The target is an antibiotic biosynthesis monooxygenase from Actinomycetes, and the binder is a helical minibinder of 87 residues.

Target sequence: MTDVREPTVRTWSATADAEGAGNYIRYFTGTLLPELRKLPGFEGAYLLRRDLDGNGTVELTAHTFWASPAAIRAFAGDDITVAIVEPEARAMLLEFDRAATHRSVAADARG

Starting binder: GLMSVPEAKREIRELVKRGEMTREQHVIVLARVEYREARRKYAALRAAGAPPSAYAEDAGDIRRMERFFKRVDLRLARPFLARFLGQ

Structure prediction before any mutation:
Amino acid sequence: MTDVREPTVRTWSATADAEGAGNYIRYFTGTLLPELRKLPGFEGAYLLRRDLDGNGTVELTAHTFWASPAAIRAFAGDDITVAIVEPEARAMLLEFDRAATHRSVAADARG
Amino acid sequence: GLMSVPEAKREIRELVKRGEMTREQHVIVLARVEYREARRKYAALRAAGAPPSAYAEDAGDIRRMERFFKRVDLRLARPFLARFLGQ
Repeated sequence: MTDVREPTVRTWSATADAEGAGNYIRYFTGTLLPELRKLPGFEGAYLLRRDLDGNGTVELTAHTFWASPAAIRAFAGDDITVAIVEPEARAMLLEFDRAATHRSVAADARG
Repeated sequence: GLMSVPEAKREIRELVKRGEMTREQHVIVLARVEYREARRKYAALRAAGAPPSAYAEDAGDIRRMERFFKRVDLRLARPFLARFLGQ
């Protein structure tokens, strides 16, 4: 059964300075998200930001929602734990996760 | 193989802040530096007989960088090649 629904959240994080964070948010919404929406099984995303005190560093965390881990392979390839960070995005960031983590959706109350 | 990736990132940041490197040049120069490092790691791990899982990340980076290089004017990096890429 290759079409079994197994709702999954893929999580990835990075840091940037304020300018880089603004650039990444524009890249995410203007470039990355439109491409993700073309993939079967992509169900949405949150891009979250948190200002880290003391030095102007911003944490960015993406949660992307997928119908199953199988759907993620169209985006991430066979080893879905490998993060996909294009060169354009790397220039916007100070550090970024080299791996993505995945969680099954145990309950969805976003109502 | 001369400048480390962290060292290159710091120098690029300074050049961009001073207006001596454009944003487009920044992306291309950084990609060239990261590509050289990914290729070095990939080759070293293969030569050591490491399993494919040990260099899958580097292989993916190499593929993404090669696709990116087809999309850009690599000549924009020329003023920075000696400093960042060893000539």

The site centers on a target helix carrying P87, E88, R90 and A91, flanked by loop residues V82, I84, E86 and R98 and by L94 on a strand. The binder faces it mainly with helices 2 and 3. All structures and binding effects here are computed estimates that await experimental confirmation. Each step mutates the incumbent, the best binder so far, so mutated positions always belong to the binder.

## Step 1

The mutations are A to E at position 44, D to E at 61 and R to M at 64. A44 has no stable contact. On helix 3, D61 forms salt bridges with target R90 and R98, while R64 lies against target I84 and E86, close to R90.

The call: predicted binding is up, and all three carry forward. E44 stays off the interface, E61 keeps both bridges, and M64 adds target P87. Methionine plausibly suits this nonpolar patch and relieves repulsion from R90, though no mutation is isolated.

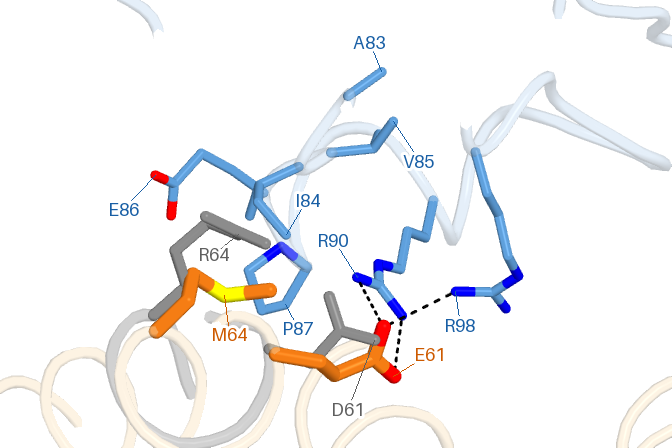
R to M at 64 and D to E at 61 appear near target I84, P87, R90 and R98, with old side chains gray, new ones orange and target residues blue. These views use one predicted model apiece and draw its polar contacts as dashes; the description keeps to bonds found in a majority of the models.

## Step 2

Helix 3 takes E to R at position 57 and M to W at 65. E57 touches target R98, and M65 touches target P87.

By the model's reckoning, this variant binds more strongly, and it becomes the incumbent. R57 rests against target V82 and R98 and hydrogen-bonds to the latter's backbone, while W65 meets target R90. The added contacts may outweigh the cost of bringing two arginines together.

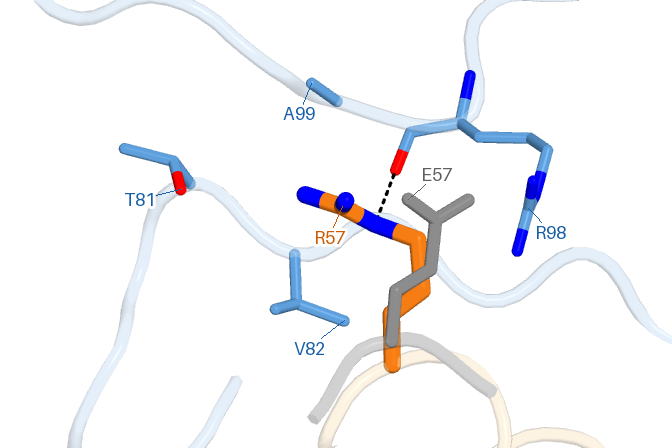
E to R at 57 is shown with target V82 and R98.

## Step 3

Next come V to Q at position 27 and E to Y at 61. V27, on helix 2, touches target P87 and E88; E61 bridges target R90 and R98.

For binding, the pair is predicted to be unfavorable. Q27 retains only target E88, and Y61 trades both bridges for contact with target I84. Lost charge pairing and poorer proline coverage could both contribute.

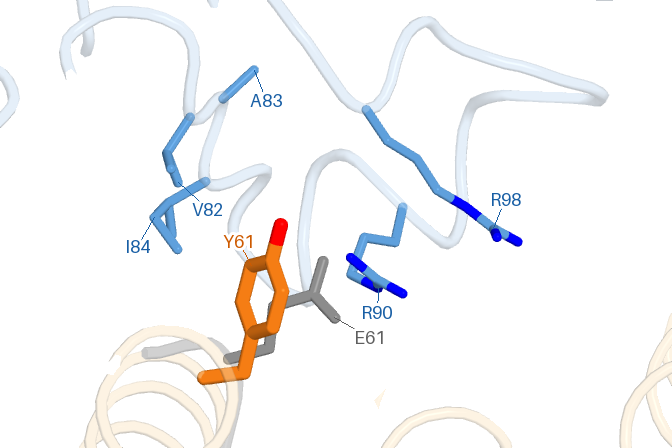
E to Y at 61 is shown with target I84, R90 and R98.

## Step 4

This step makes K to L at position 9, L to E at 30 and F to N at 68. K9, on helix 1, hydrogen-bonds to the backbone of target L94. L30 touches target A91, and F68 covers target P87 and E88.

Together they greatly weaken predicted binding. No reliable bound arrangement emerges, so new contacts are unknown. Making two hydrophobic contact residues polar is a likely cause.

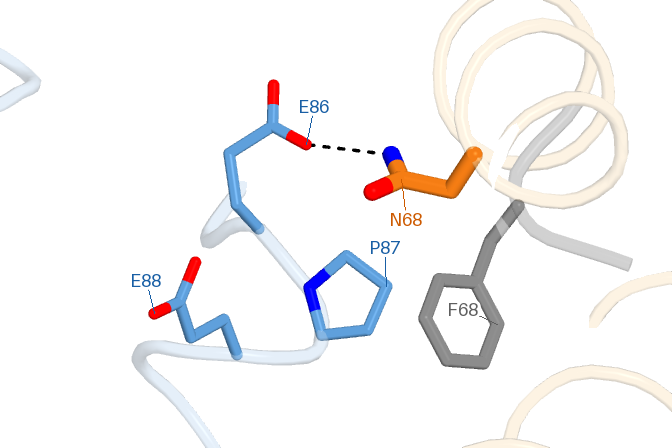
F to N at 68 is shown with target P87 and E88.

## Step 5

The mutations are R to V at position 57 and M to R at 64. R57 holds target V82 and R98; M64 covers target I84, E86 and P87.

The call: computed binding is sharply down. V57 keeps only target V82, and R64 leaves target P87 while forming a salt bridge with E86. That bridge apparently cannot repay the lost packing and backbone hydrogen bond.

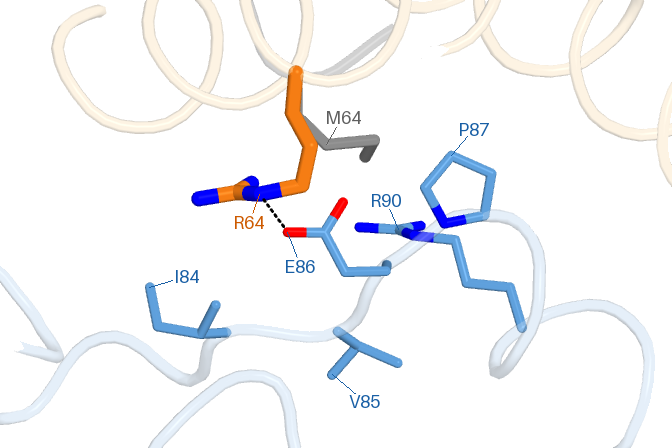
M to R at 64 is shown with target I84, E86 and P87.

## Step 6

Two acids change, E to Q at position 34 and E to D at 61. E34, on helix 2, pairs with target R90, and E61 with target R90 and R98.

The model rates this variant a weaker binder than the incumbent. D61 keeps both bridges, but neutral Q34 only grazes target R90, making the lost charge at 34 the likelier cause.

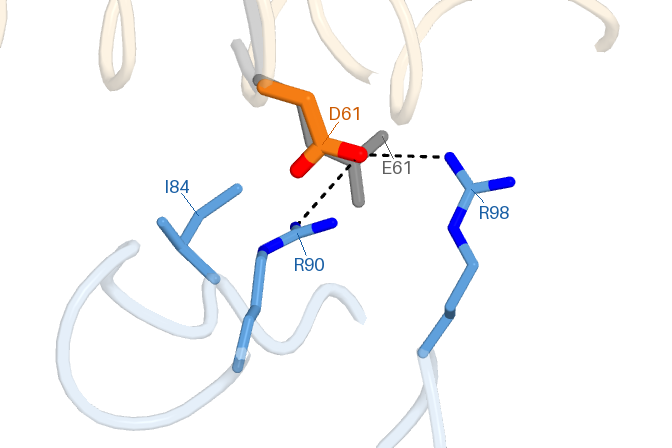
E to D at 61 is shown with target R90 and R98.

## Step 7

D to Y at position 58 accompanies M to R at 64. D58, on helix 3, bridges target R98; M64 lies on target I84, E86 and P87.

The predicted effect on binding is strongly unfavorable. Y58 has no lasting contact, R64 keeps only target I84, and binder R57 lets go of target R98. Losses at both patches may add up.

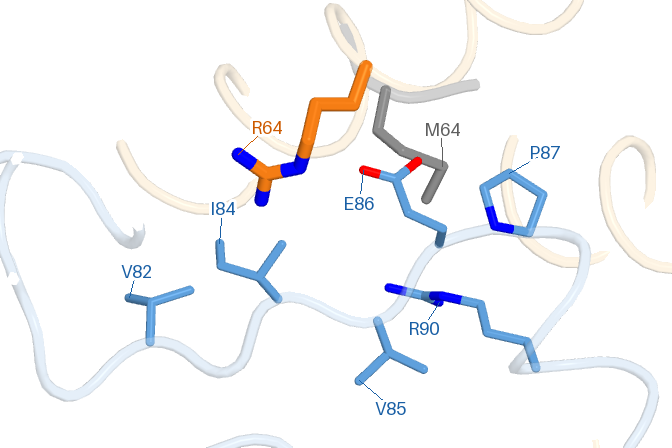
M to R at 64 appears beside target I84, E86 and P87.

## Step 8

D to Y at position 58 now comes with E to D at 66. D58 pairs with target R98, while E66 is off the interface.

These mutations leave predicted binding about as it is, and the incumbent stays. Y58 only brushes target R98, and D66 finds no partner. The bridge from 58 seems dispensable, which points to arginine at 64 as the main problem in step 7.

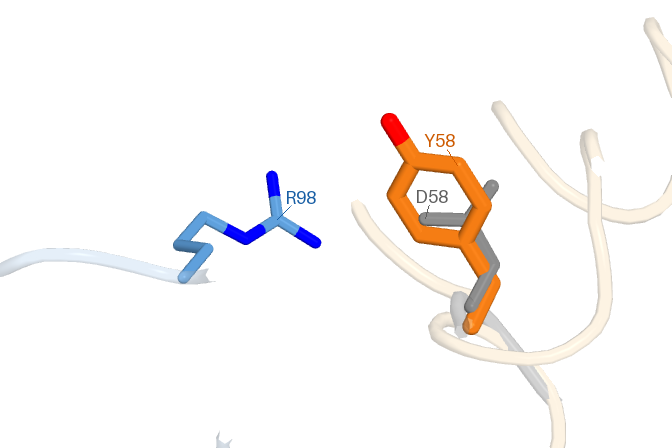
D to Y at 58 is shown with target R98.

## Step 9

The mutations are R to V at position 13 and R to D at 57. R13, on helix 1, rests on target L94; R57 contacts target V82 and R98.

The call: modelled binding is down. V13 loses its contact, and D57 keeps only target V82, forming no bridge to R98 despite its opposite charge. Both replacements may simply be too short.

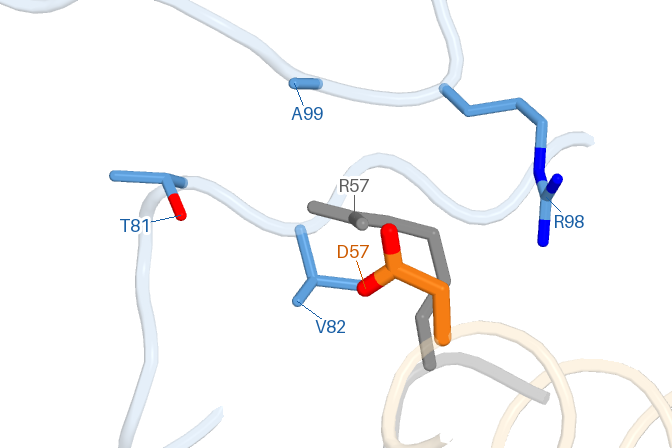
R to D at 57 is shown with target V82 and R98.

## Step 10

Neighbors change together, M to R at position 64 and W to A at 65. M64 covers target I84, E86 and P87; W65 leans on target R90.

By the model's reckoning, this variant binds far more weakly. R64 loses target P87 and sits near the like-charged R90, A65 makes no stable contact, and binder V27 leaves target P87 and E88. The central packing appears to come apart.

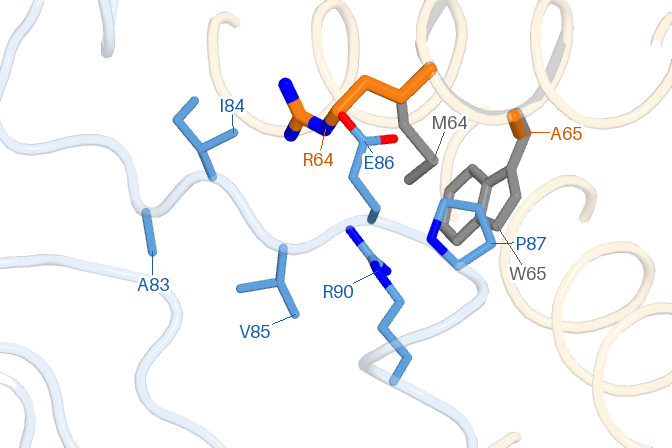
M to R at 64 and W to A at 65 appear with target I84, P87 and R90.

## Step 11

Helix 2 takes R to K at position 23 and E to V at 34. R23 forms a salt bridge with target E19, and E34 with target R90.

The pair is computed to be highly unfavorable for binding, and the binder cannot be placed with confidence. Since lysine preserves the charge at 23, suspicion falls on losing the acid at 34, as in step 6.

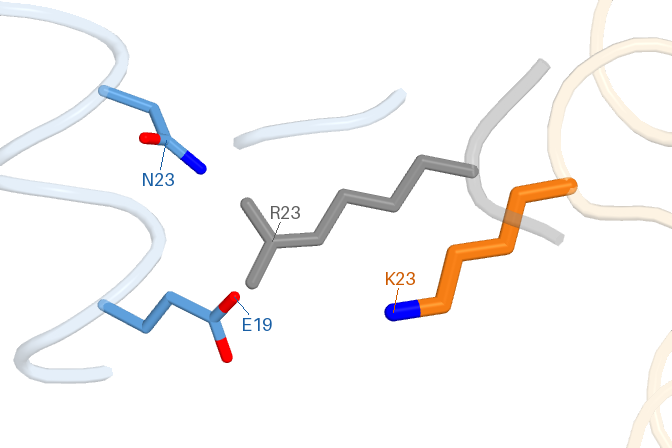
R to K at 23 is shown with target E19 and N23.

## Step 12

This step combines L to E at position 2, R to V at 57 and M to R at 64. L2 sits in a loop off the interface. R57 touches target V82 and R98, and M64 target I84, E86 and P87.

The set greatly weakens expected binding. E2 stays unengaged, V57 keeps only target V82, and R64 only target I84. The two mutations shared with step 5 probably explain the drop.

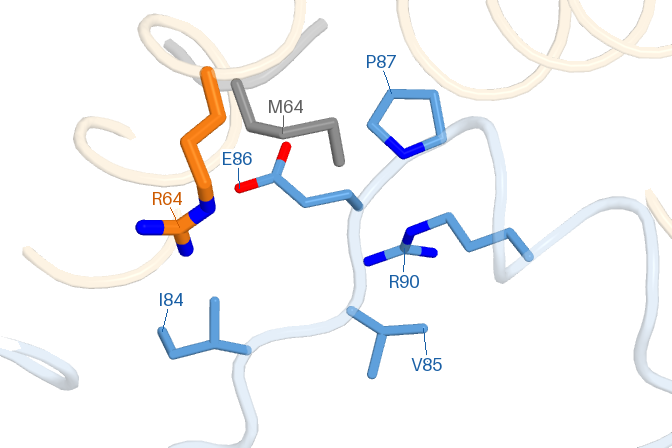
M to R at 64 is drawn with target I84, P87 and R90.

## Step 13

The mutations are V to R at position 27, L to Q at 30 and D to W at 58. V27 touches target P87 and E88, L30 touches target A91, and D58 bridges target R98.

The call: predicted binding is far down, with no dependable complex to inspect. Position 58 tolerates an aromatic in step 8, so polar side chains at 27 and 30 are the likelier cause.

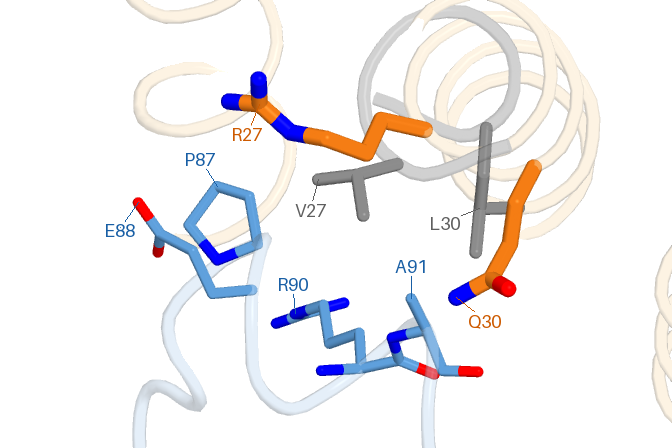
V to R at 27 and L to Q at 30 appear with target P87, E88 and A91.

## Step 14

R to E at position 57 and M to R at 64 restore two starting residues. R57 engages target V82 and R98; M64 covers target I84, E86 and P87.

The model makes this a much weaker binder than the incumbent. Yet E57 touches target V82 and bridges R98, while R64 keeps the packing partners and bridges target E86. Apart from the lost backbone hydrogen bond and packing at target R98, the contacts do little to explain the drop.

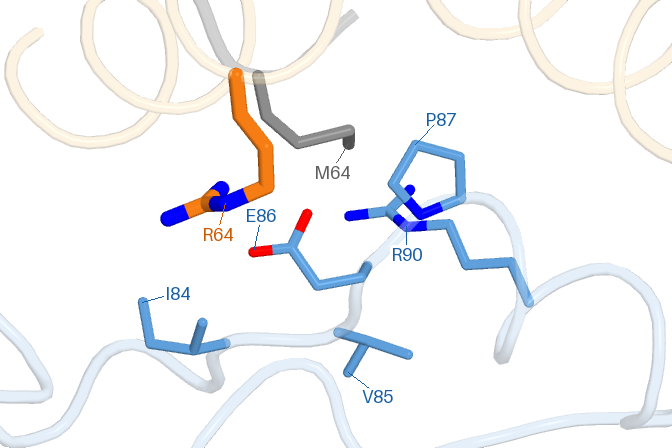
M to R at 64 is shown near target I84, E86 and P87.

## Step 15

Here V to E at position 27 joins R to S at 57 and M to R at 64. V27 touches target P87 and E88, R57 target V82 and R98, and M64 target I84, E86 and P87.

The predicted effect on binding is very unfavorable, and the bound geometry is uncertain. E27 might repel target E88, compounding the changes on helix 3.

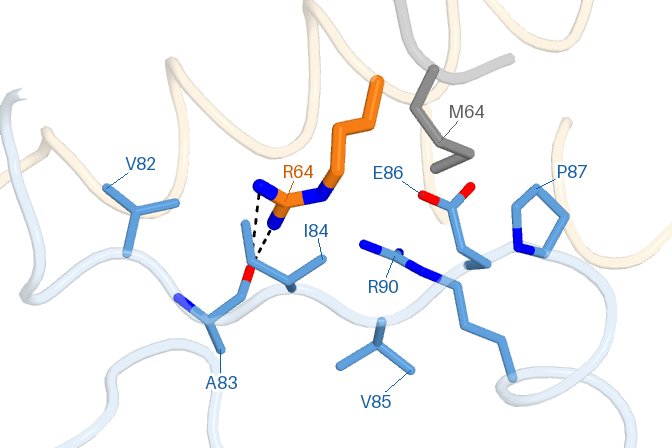
M to R at 64 appears with target V82, I84 and P87.

## Step 16

The mutations are V to K at position 27 and R to Y at 57. V27 sits against target P87 and E88, and R57 against target V82 and R98.

They sharply weaken modelled binding. K27 only skims target A91, and binder F68 loses target E88. Y57 meets target I84 and R98 and hydrogen-bonds to R90 and R98, so lost packing at 27 is the more evident liability.

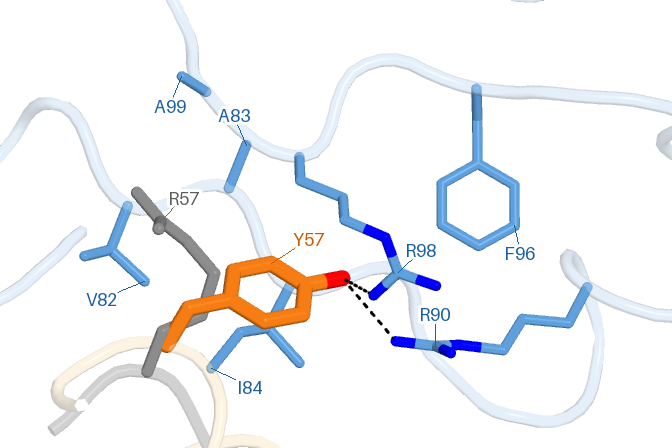
R to Y at 57 is shown with target I84, R90 and R98.

## Step 17

Helix 3 takes F to D at position 68 and R to L at 71. F68 covers target P87 and E88, and R71 pairs with that same glutamate.

The call: computed binding is steeply down, with no trustworthy placement. The pair removes a ring and a positive partner while putting an acid near target E88, and any of these could hurt.

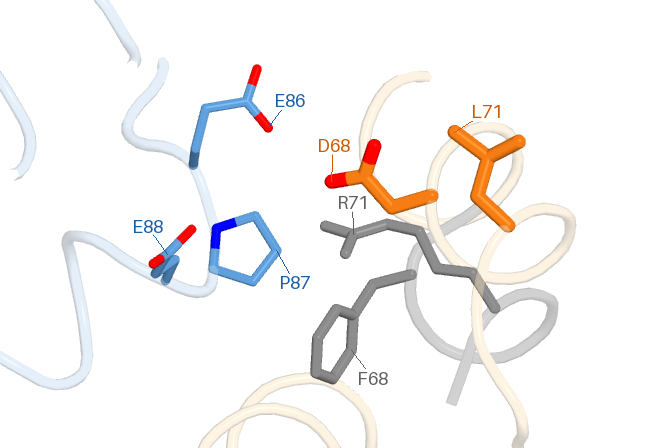
F to D at 68 and R to L at 71 appear with target P87 and E88.

## Step 18

Two aromatics change, W to F at position 65 and F to Y at 68. W65 touches target R90; F68 touches target P87 and E88.

By the model's reckoning, this variant is a stronger binder, and it becomes the incumbent. F65 reaches both target P87 and R90, while Y68 keeps the same partners. The smaller ring at 65 may fit better, although the hydroxyl at 68 could also contribute.

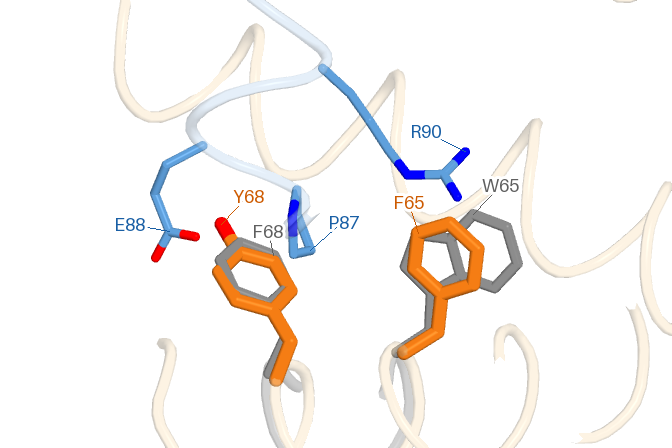
W to F at 65 and F to Y at 68 appear with target P87, E88 and R90.

## Step 19

The mutations are K to A at position 9, M to R at 64 and Y to F at 68. K9 bonds to the backbone of target L94, M64 covers target I84, E86 and P87, and Y68 touches target P87 and E88.

For binding, the set is predicted to be strongly unfavorable. A9 loses the hydrogen bond, while F68 and R64 retain their packing partners. R64 bridges target E86 but approaches R90, and binder V27 slips off target P87. Repulsion and the lost contacts may share the blame.

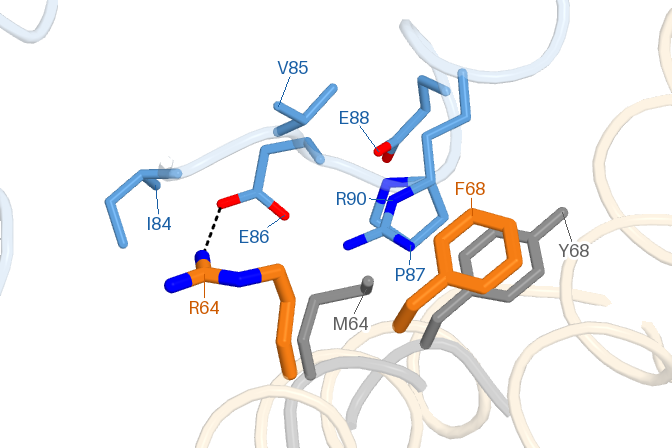
M to R at 64 and Y to F at 68 appear with target E86, P87, E88 and R90.

## The resulting design

The best design is that of step 18, predicted to bind far better than the start. It carries E44, E61 and M64 from step 1, R57 from step 2, and F65 and Y68 from step 18.

Final binder: GLMSVPEAKREIRELVKRGEMTREQHVIVLARVEYREARRKYAELRAAGAPPSAYARDAGEIRMFERYFKRVDLRLARPFLARFLGQ

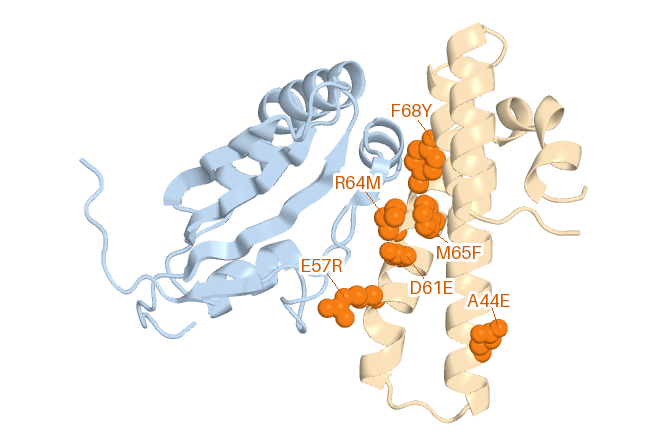
The final complex shows the target in pale blue and the binder in pale orange, with side chains that differ from the start as orange spheres.

## What this target wants

Because mutations come in groups, preferences at single positions are inferences. The predictions favor a largely nonpolar center over target I84, P87 and A91: aliphatic V27 and L30, flexible M64, and aromatics at 65 and 68, best as phenylalanine and tyrosine respectively.

Around it, they favor acids at binder positions 34 and 61 for target R90 and R98, and arginine at 57 to reach the backbone of target R98. Binder R71 pairs with target E88, and binder K9 and R13 hold target L94. The acid at 58 appears optional.

The predictions disfavor polar or charged replacements at 27 and 30, small residues at 57, 65 and 68, and neutral ones at 34 and 61. Every variant that returns arginine to 64 is predicted to bind far worse, even when it bridges target E86, so that position is best kept nonpolar.